Designing a minibinder against a bacterial alanine acetyltransferase

The target was a bacterial alanine acetyltransferase: MFSYSVNADTQMRLLEVRDADPLFALLDQSRSYLREWLPFVDGTRTAKDTQDFIQGGLQQYASNNGFELGIWYRGELAGVLGLHYIHWPNRLTSIGYWMGERFQGRAIMTNACRALTDILFKEYGLNRVEIRVASQNLKSRAIPERLGFQNEGCRRQAEWLYDHYVDHVIYGMLAQDWKV

The starting binder was: DDEEEFDEEFERIFEFLERARRYFNELFNYLRAQGADIEALERLTEFYQAYGQNRFEQFLRRREALRR

All structures and binding effects described here were computed, not measured.

The first mutant combined N25I in the binder's first helix, where N25 hydrogen-bonded to the target's R91, with F56Y in its second, where F56 lay against the target's L58, Q59 and A62. It was predicted to bind better and became the incumbent. Y56 kept the same neighbors, while I25 settled against the target's W88 and Y124. Covering those rings with a hydrophobic side chain plausibly helped, though neither swap was tested alone.

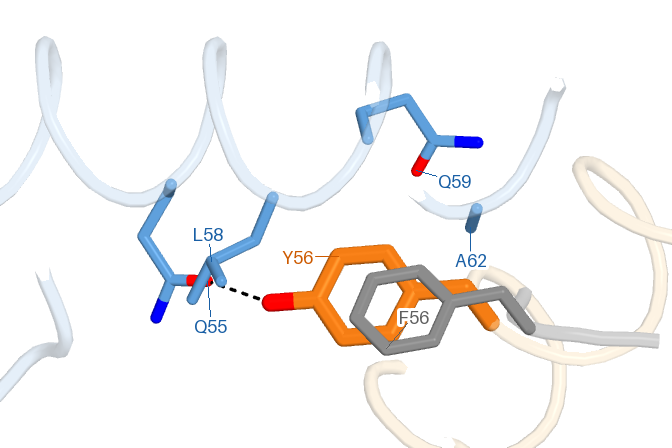
F56Y beside target Q55, L58, Q59 and A62, with the old side chain gray, the new one orange and target residues blue. In every panel, a dashed line is a polar contact in that particular model; the discussion ignores those that don't recur across predictions.

E18D shortened a first-helix acid that touched the target's M1 and Y61 and hydrogen-bonded to Y61 and the backbone of M1 and F2. Predicted binding improved, and the swap was kept. D18 retained the bonds to M1 and Y61 but gained nothing new. Perhaps the shorter side chain cost less flexibility to hold in place.

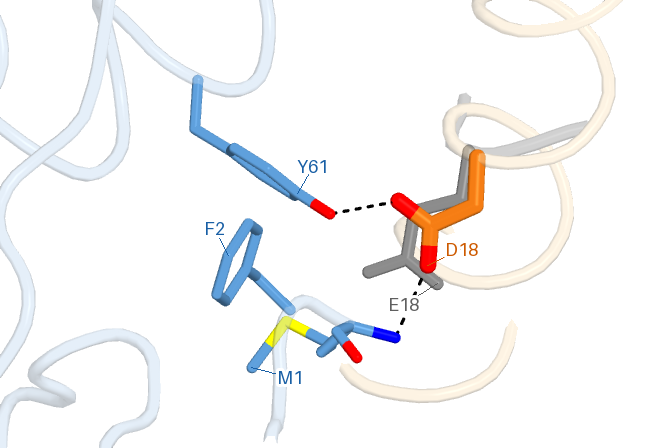
E18D with target M1, F2 and Y61.

Next came I25F, N29L and Q53M. I25 rested on the target's W88 and Y124, while N29, a turn along, grazed R91, Y124 and G125, and second-helix Q53 grazed Q59, A62 and S63. The mutant was predicted to bind far worse, with no reliable placement on the target. Phenylalanine may have crowded the space isoleucine filled, but the other swaps could also have been responsible.

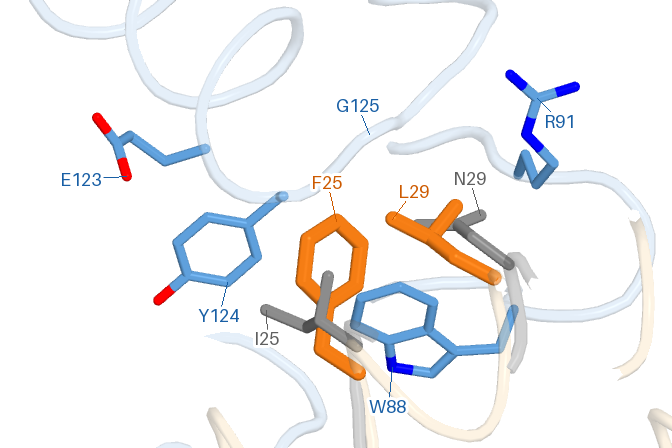
I25F and N29L overlaid on the earlier pose, with target W88, R91, E123, Y124 and G125.

G52N added a side chain where the second helix skimmed the target's A62 and S63. Predicted binding was worse. N52 only brushed A62, and the binder's F14 and F24 lost contact with the target's A62 and N64, respectively. The added bulk may have shifted the binder without earning a bond in return.

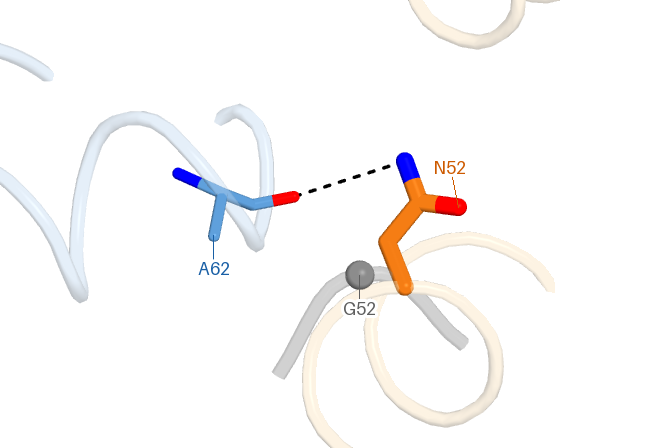
G52N with target A62.

F14L and Q53R changed a first-helix ring that lay against the target's M1, L58, Y61 and A62, along with the marginal Q53. This pair was also expected to bind worse. The new leucine reached only Y61, R53 made little contact, and the binder's F10 and D18 lost some packing. Leucine was probably too small to span the patch.

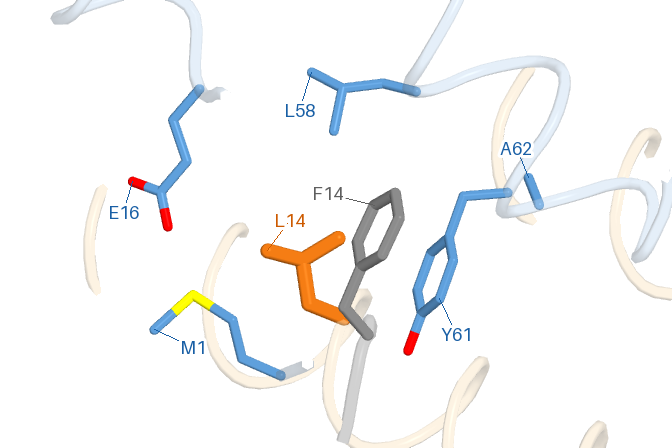
F14L with target M1, E16, L58, Y61 and A62.

Another mutant carried R21Q, I25V and E42K. First-helix R21 hydrogen-bonded to the target's Y61 and lay against N64 and Y124, I25 covered W88 and Y124, and second-helix E42 touched P89. The prediction was for worse binding. Q21 bonded to N64 and Y124 instead, V25 and K42 kept the same partners, and the binder's F14 lost the target's A62. The new hydrogen bonds brought no net gain, and the contacts did not single out a cause.

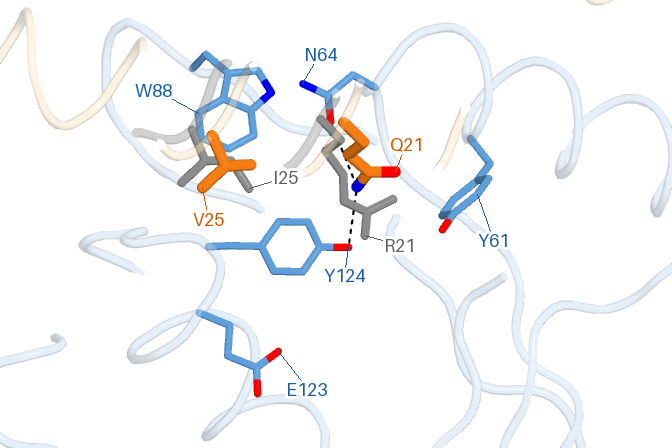
R21Q and I25V with target Y61, N64, W88, E123 and Y124.

F14L was then combined with Q53L and E57L, replacing the broadly packed ring and two second-helix residues that grazed the target's Q59. Predicted binding was about the same, so the incumbent stayed. The leucine at 14 touched only the target's E16, and the binder's hold on M1 loosened. However, L53 packed against the target's Q59 and S63, its backbone bonded to A62, and the binder's R21 formed a salt bridge with the target's E123. These gains may have offset the missing ring.

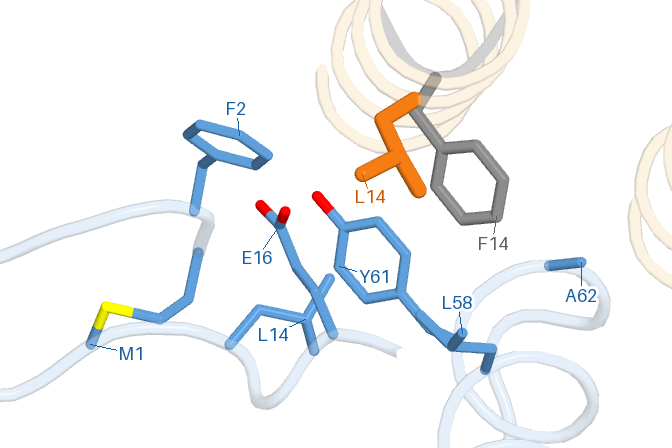
F14L with target M1, F2, L14, E16, L58, Y61 and A62.

R21M and F24I altered the middle of the first helix, where R21 bonded to the target's Y61 and F24 lay against N64 and W88. The mutant was predicted to bind far worse, and no dependable complex emerged. Methionine could not supply arginine's hydrogen bond, and isoleucine lacked a flat face for the tryptophan. Either loss might have mattered.

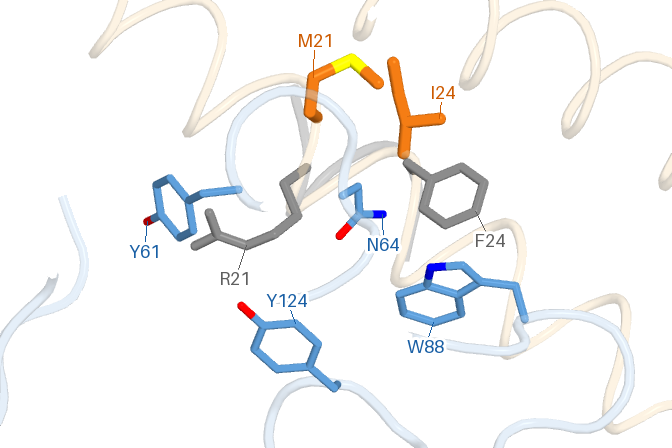
R21M and F24I overlaid on the earlier pose, with target Y61, N64, W88 and Y124.

F24L and I25V trimmed two adjacent residues that both touched the target's W88. Predicted binding was again far worse, with no trustworthy pose. V25 had been compatible with a docked complex earlier, so suspicion fell more on losing the F24 ring, or on shrinking both together.

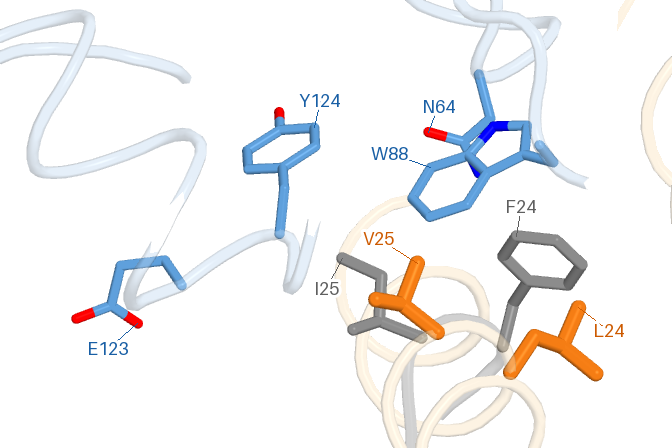
F24L and I25V overlaid on the earlier pose, with target N64, W88, E123 and Y124.

T45W enlarged a second-helix threonine that sat against the target's W88. This swap alone made predicted binding far worse and left the binder's position uncertain. There was probably no room for so large a side chain.

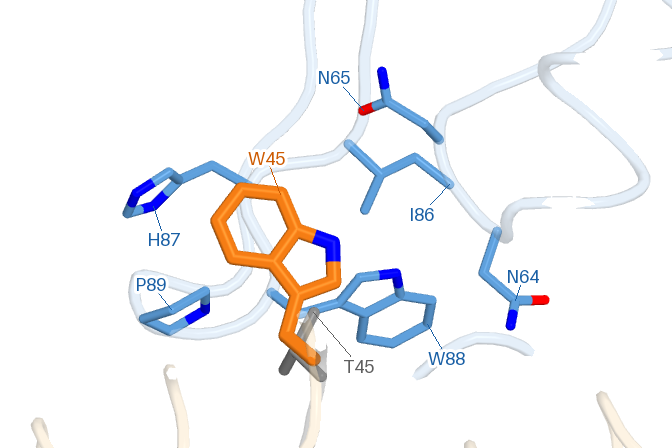
T45W overlaid on the earlier pose, with target N64, N65, I86, H87, W88 and P89.

L17F, I38M and G52N came together. First-helix L17 touched the target's A62, second-helix I38 touched P89, and G52 skimmed A62 and S63. The trio was predicted to bind better and became the incumbent. F17 and M38 kept the same partners, but N52 now hydrogen-bonded to the backbone of A62. The binder's Y48 also gained packing on the target's N64, and Q49 a bond to the S63 backbone. Since G52N alone had been unfavorable, its companions may have adjusted the fit enough for asparagine to bond.

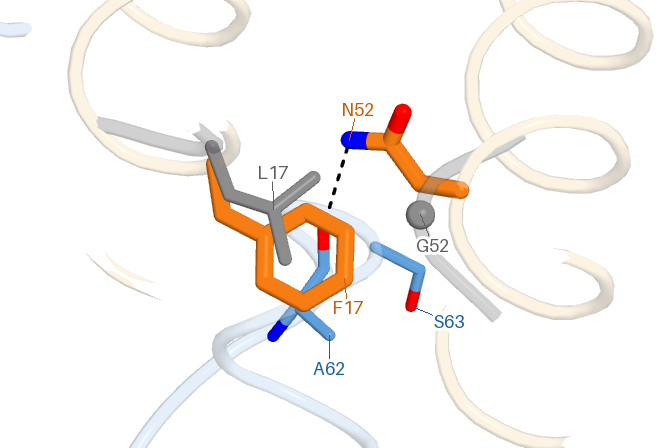
G52N and L17F with target A62 and S63.

The next swaps were F10L, Y48M and Q49N. F10, early in the first helix, lay against the target's M1 and L58, Y48 against N64, and Q49 against S63, whose backbone it bonded. Binding was expected to be far worse. N49 kept that bond and added one to N64, but neither L10 nor M48 held a steady contact. Losing two aromatic contacts apparently outweighed the polar gains.

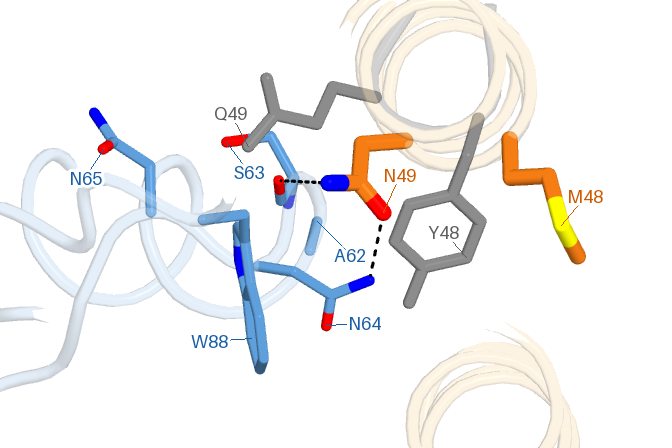
Q49N and Y48M with target A62, S63, N64, N65 and W88.

F14I and F24I replaced two first-helix rings, one now against the target's M1, L14, L58 and Y61, the other against W88. The mutant was predicted to bind far worse and could not be placed reliably. Isoleucine probably lacked the reach of phenylalanine at one or both sites.

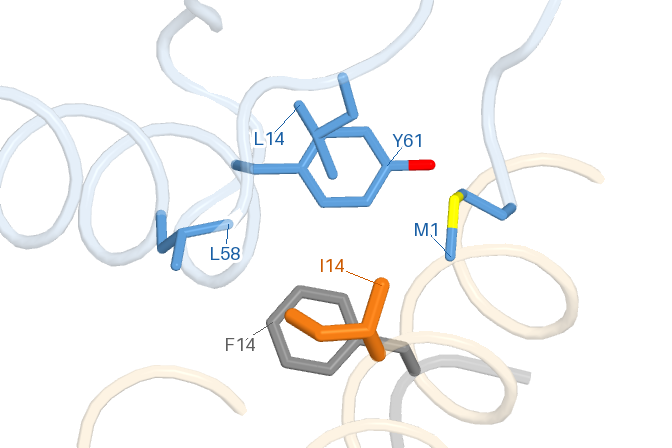
F14I overlaid on the earlier pose, with target M1, L14, L58 and Y61.

F10L was then tried alone, removing the ring beside the target's M1 and L58. Predicted binding was far worse. L10 made no lasting contact, suggesting that hydrophobicity without reach was insufficient. This swap could by itself have explained the earlier decline with Y48M and Q49N.

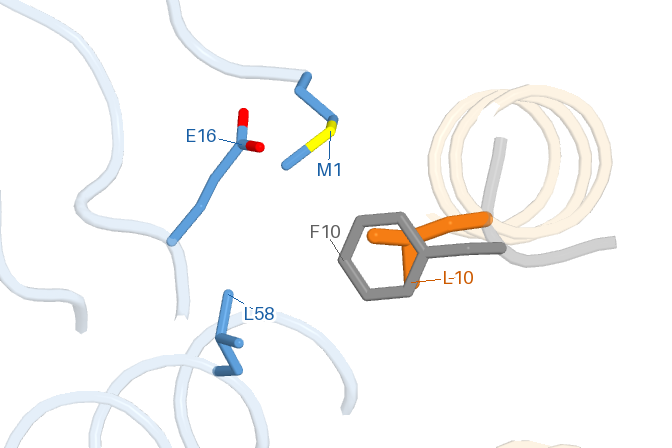
F10L with target M1, E16 and L58.

F14L, Y48G and Y56S removed three rings: F14 from the patch around the target's Y61, Y48 from N64, and Y56 from L58, Q59 and A62. The computed result was far worse binding, with no credible pose. Much packing surface was gone, and glycine may also have destabilized the second helix.

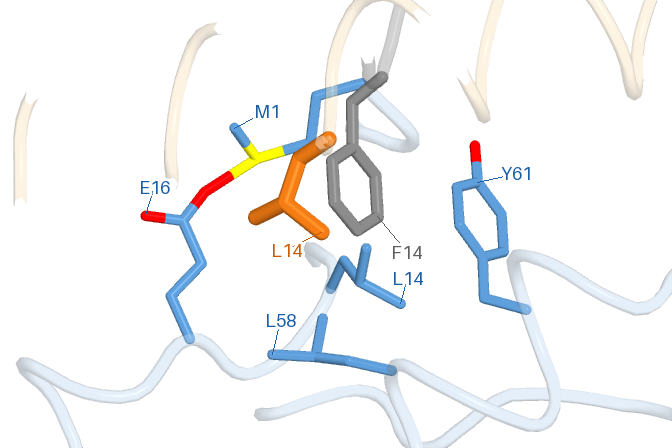
F14L overlaid on the earlier pose, with target M1, L14, E16, L58 and Y61.

F14L was also paired with D18E, changing two residues that both engaged the target's M1 and Y61. This mutant was predicted to bind far worse. The leucine touched only the target's E16, E18 kept its bond to M1 but lost Y61, and the binder's F10 slipped off M1. Both swaps probably weakened the same corner of the interface.

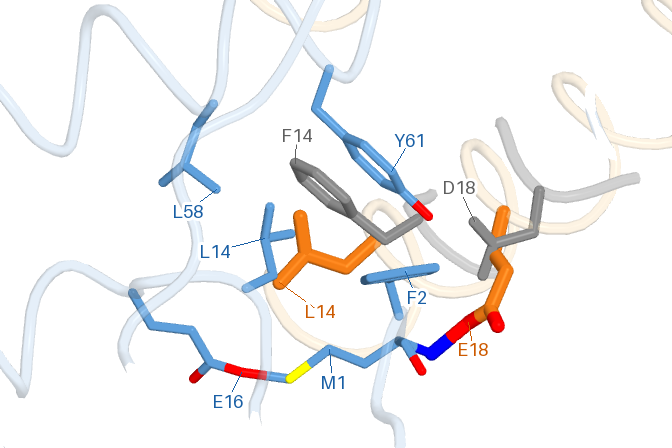
F14L and D18E with target M1, F2, L14, E16, L58 and Y61.

E11H and F28L changed two first-helix positions. E11 had no steady target contact, whereas F28 lay against the target's W88 and R91. The mutant was predicted to bind better and replaced the incumbent. H11 only brushed the target's M1, and L28 kept W88. The binder's R32 gained a hydrogen bond to the backbone of the target's P89, and L41 gained packing on that proline. The smaller leucine may have let this end settle closer, though the swaps were not separated.

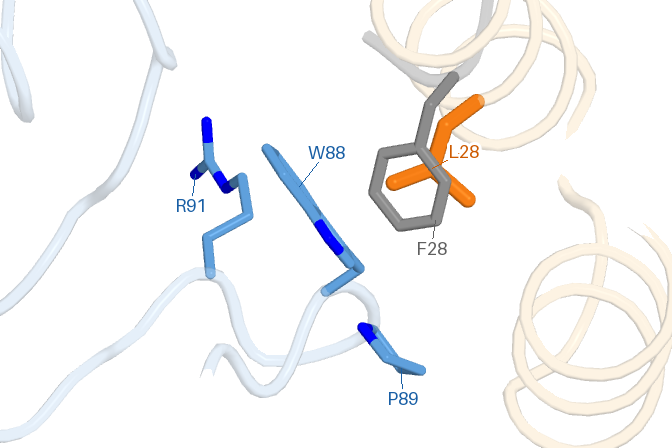
F28L with target W88, P89 and R91.

That mutant was the best overall and was predicted to bind far better than the start, with a confidently modelled interface. It carried E11H, L17F, E18D, N25I, F28L, I38M, G52N and F56Y: DDEEEFDEEFHRIFEFFDRARRYFIELLNYLRAQGADMEALERLTEFYQAYNQNRYEQFLRRREALRR

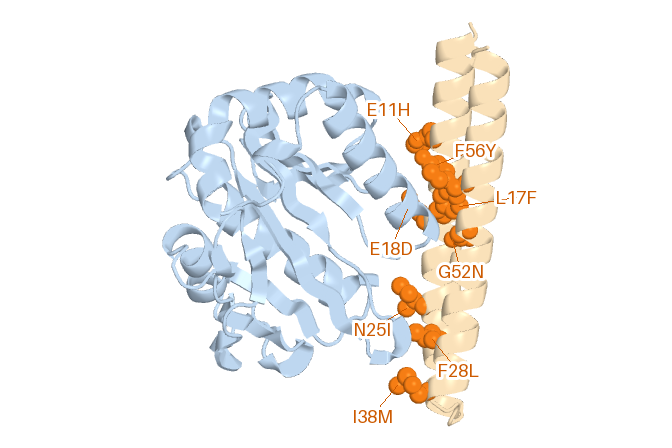
The final complex, with the target pale blue, the binder pale orange and side chains that differ from the start as orange spheres.

The predictions favored a binder that covered two largely hydrophobic patches. Around the target's M1, L58, Y61 and A62, they favored aromatic rings at binder positions 10, 14, 17 and 56, with the clearest evidence for F10. Around the target's W88, P89 and Y124, they favored keeping F24, with medium-sized hydrophobic residues at 25, 28 and 38 and the small T45.

Polar groups suited specific partners: the binder's D18 for the target's M1 backbone and Y61, and Q49 and N52 for the backbone from A62 to N64, although N52 was favored only alongside other swaps. R21 and Y48 stayed beside the target's N64, but neither was tested alone. The predictions argued against shrinking the rings at 10, 14 and 24, placing tryptophan at 45, or counting on extra hydrogen bonds to replace lost packing.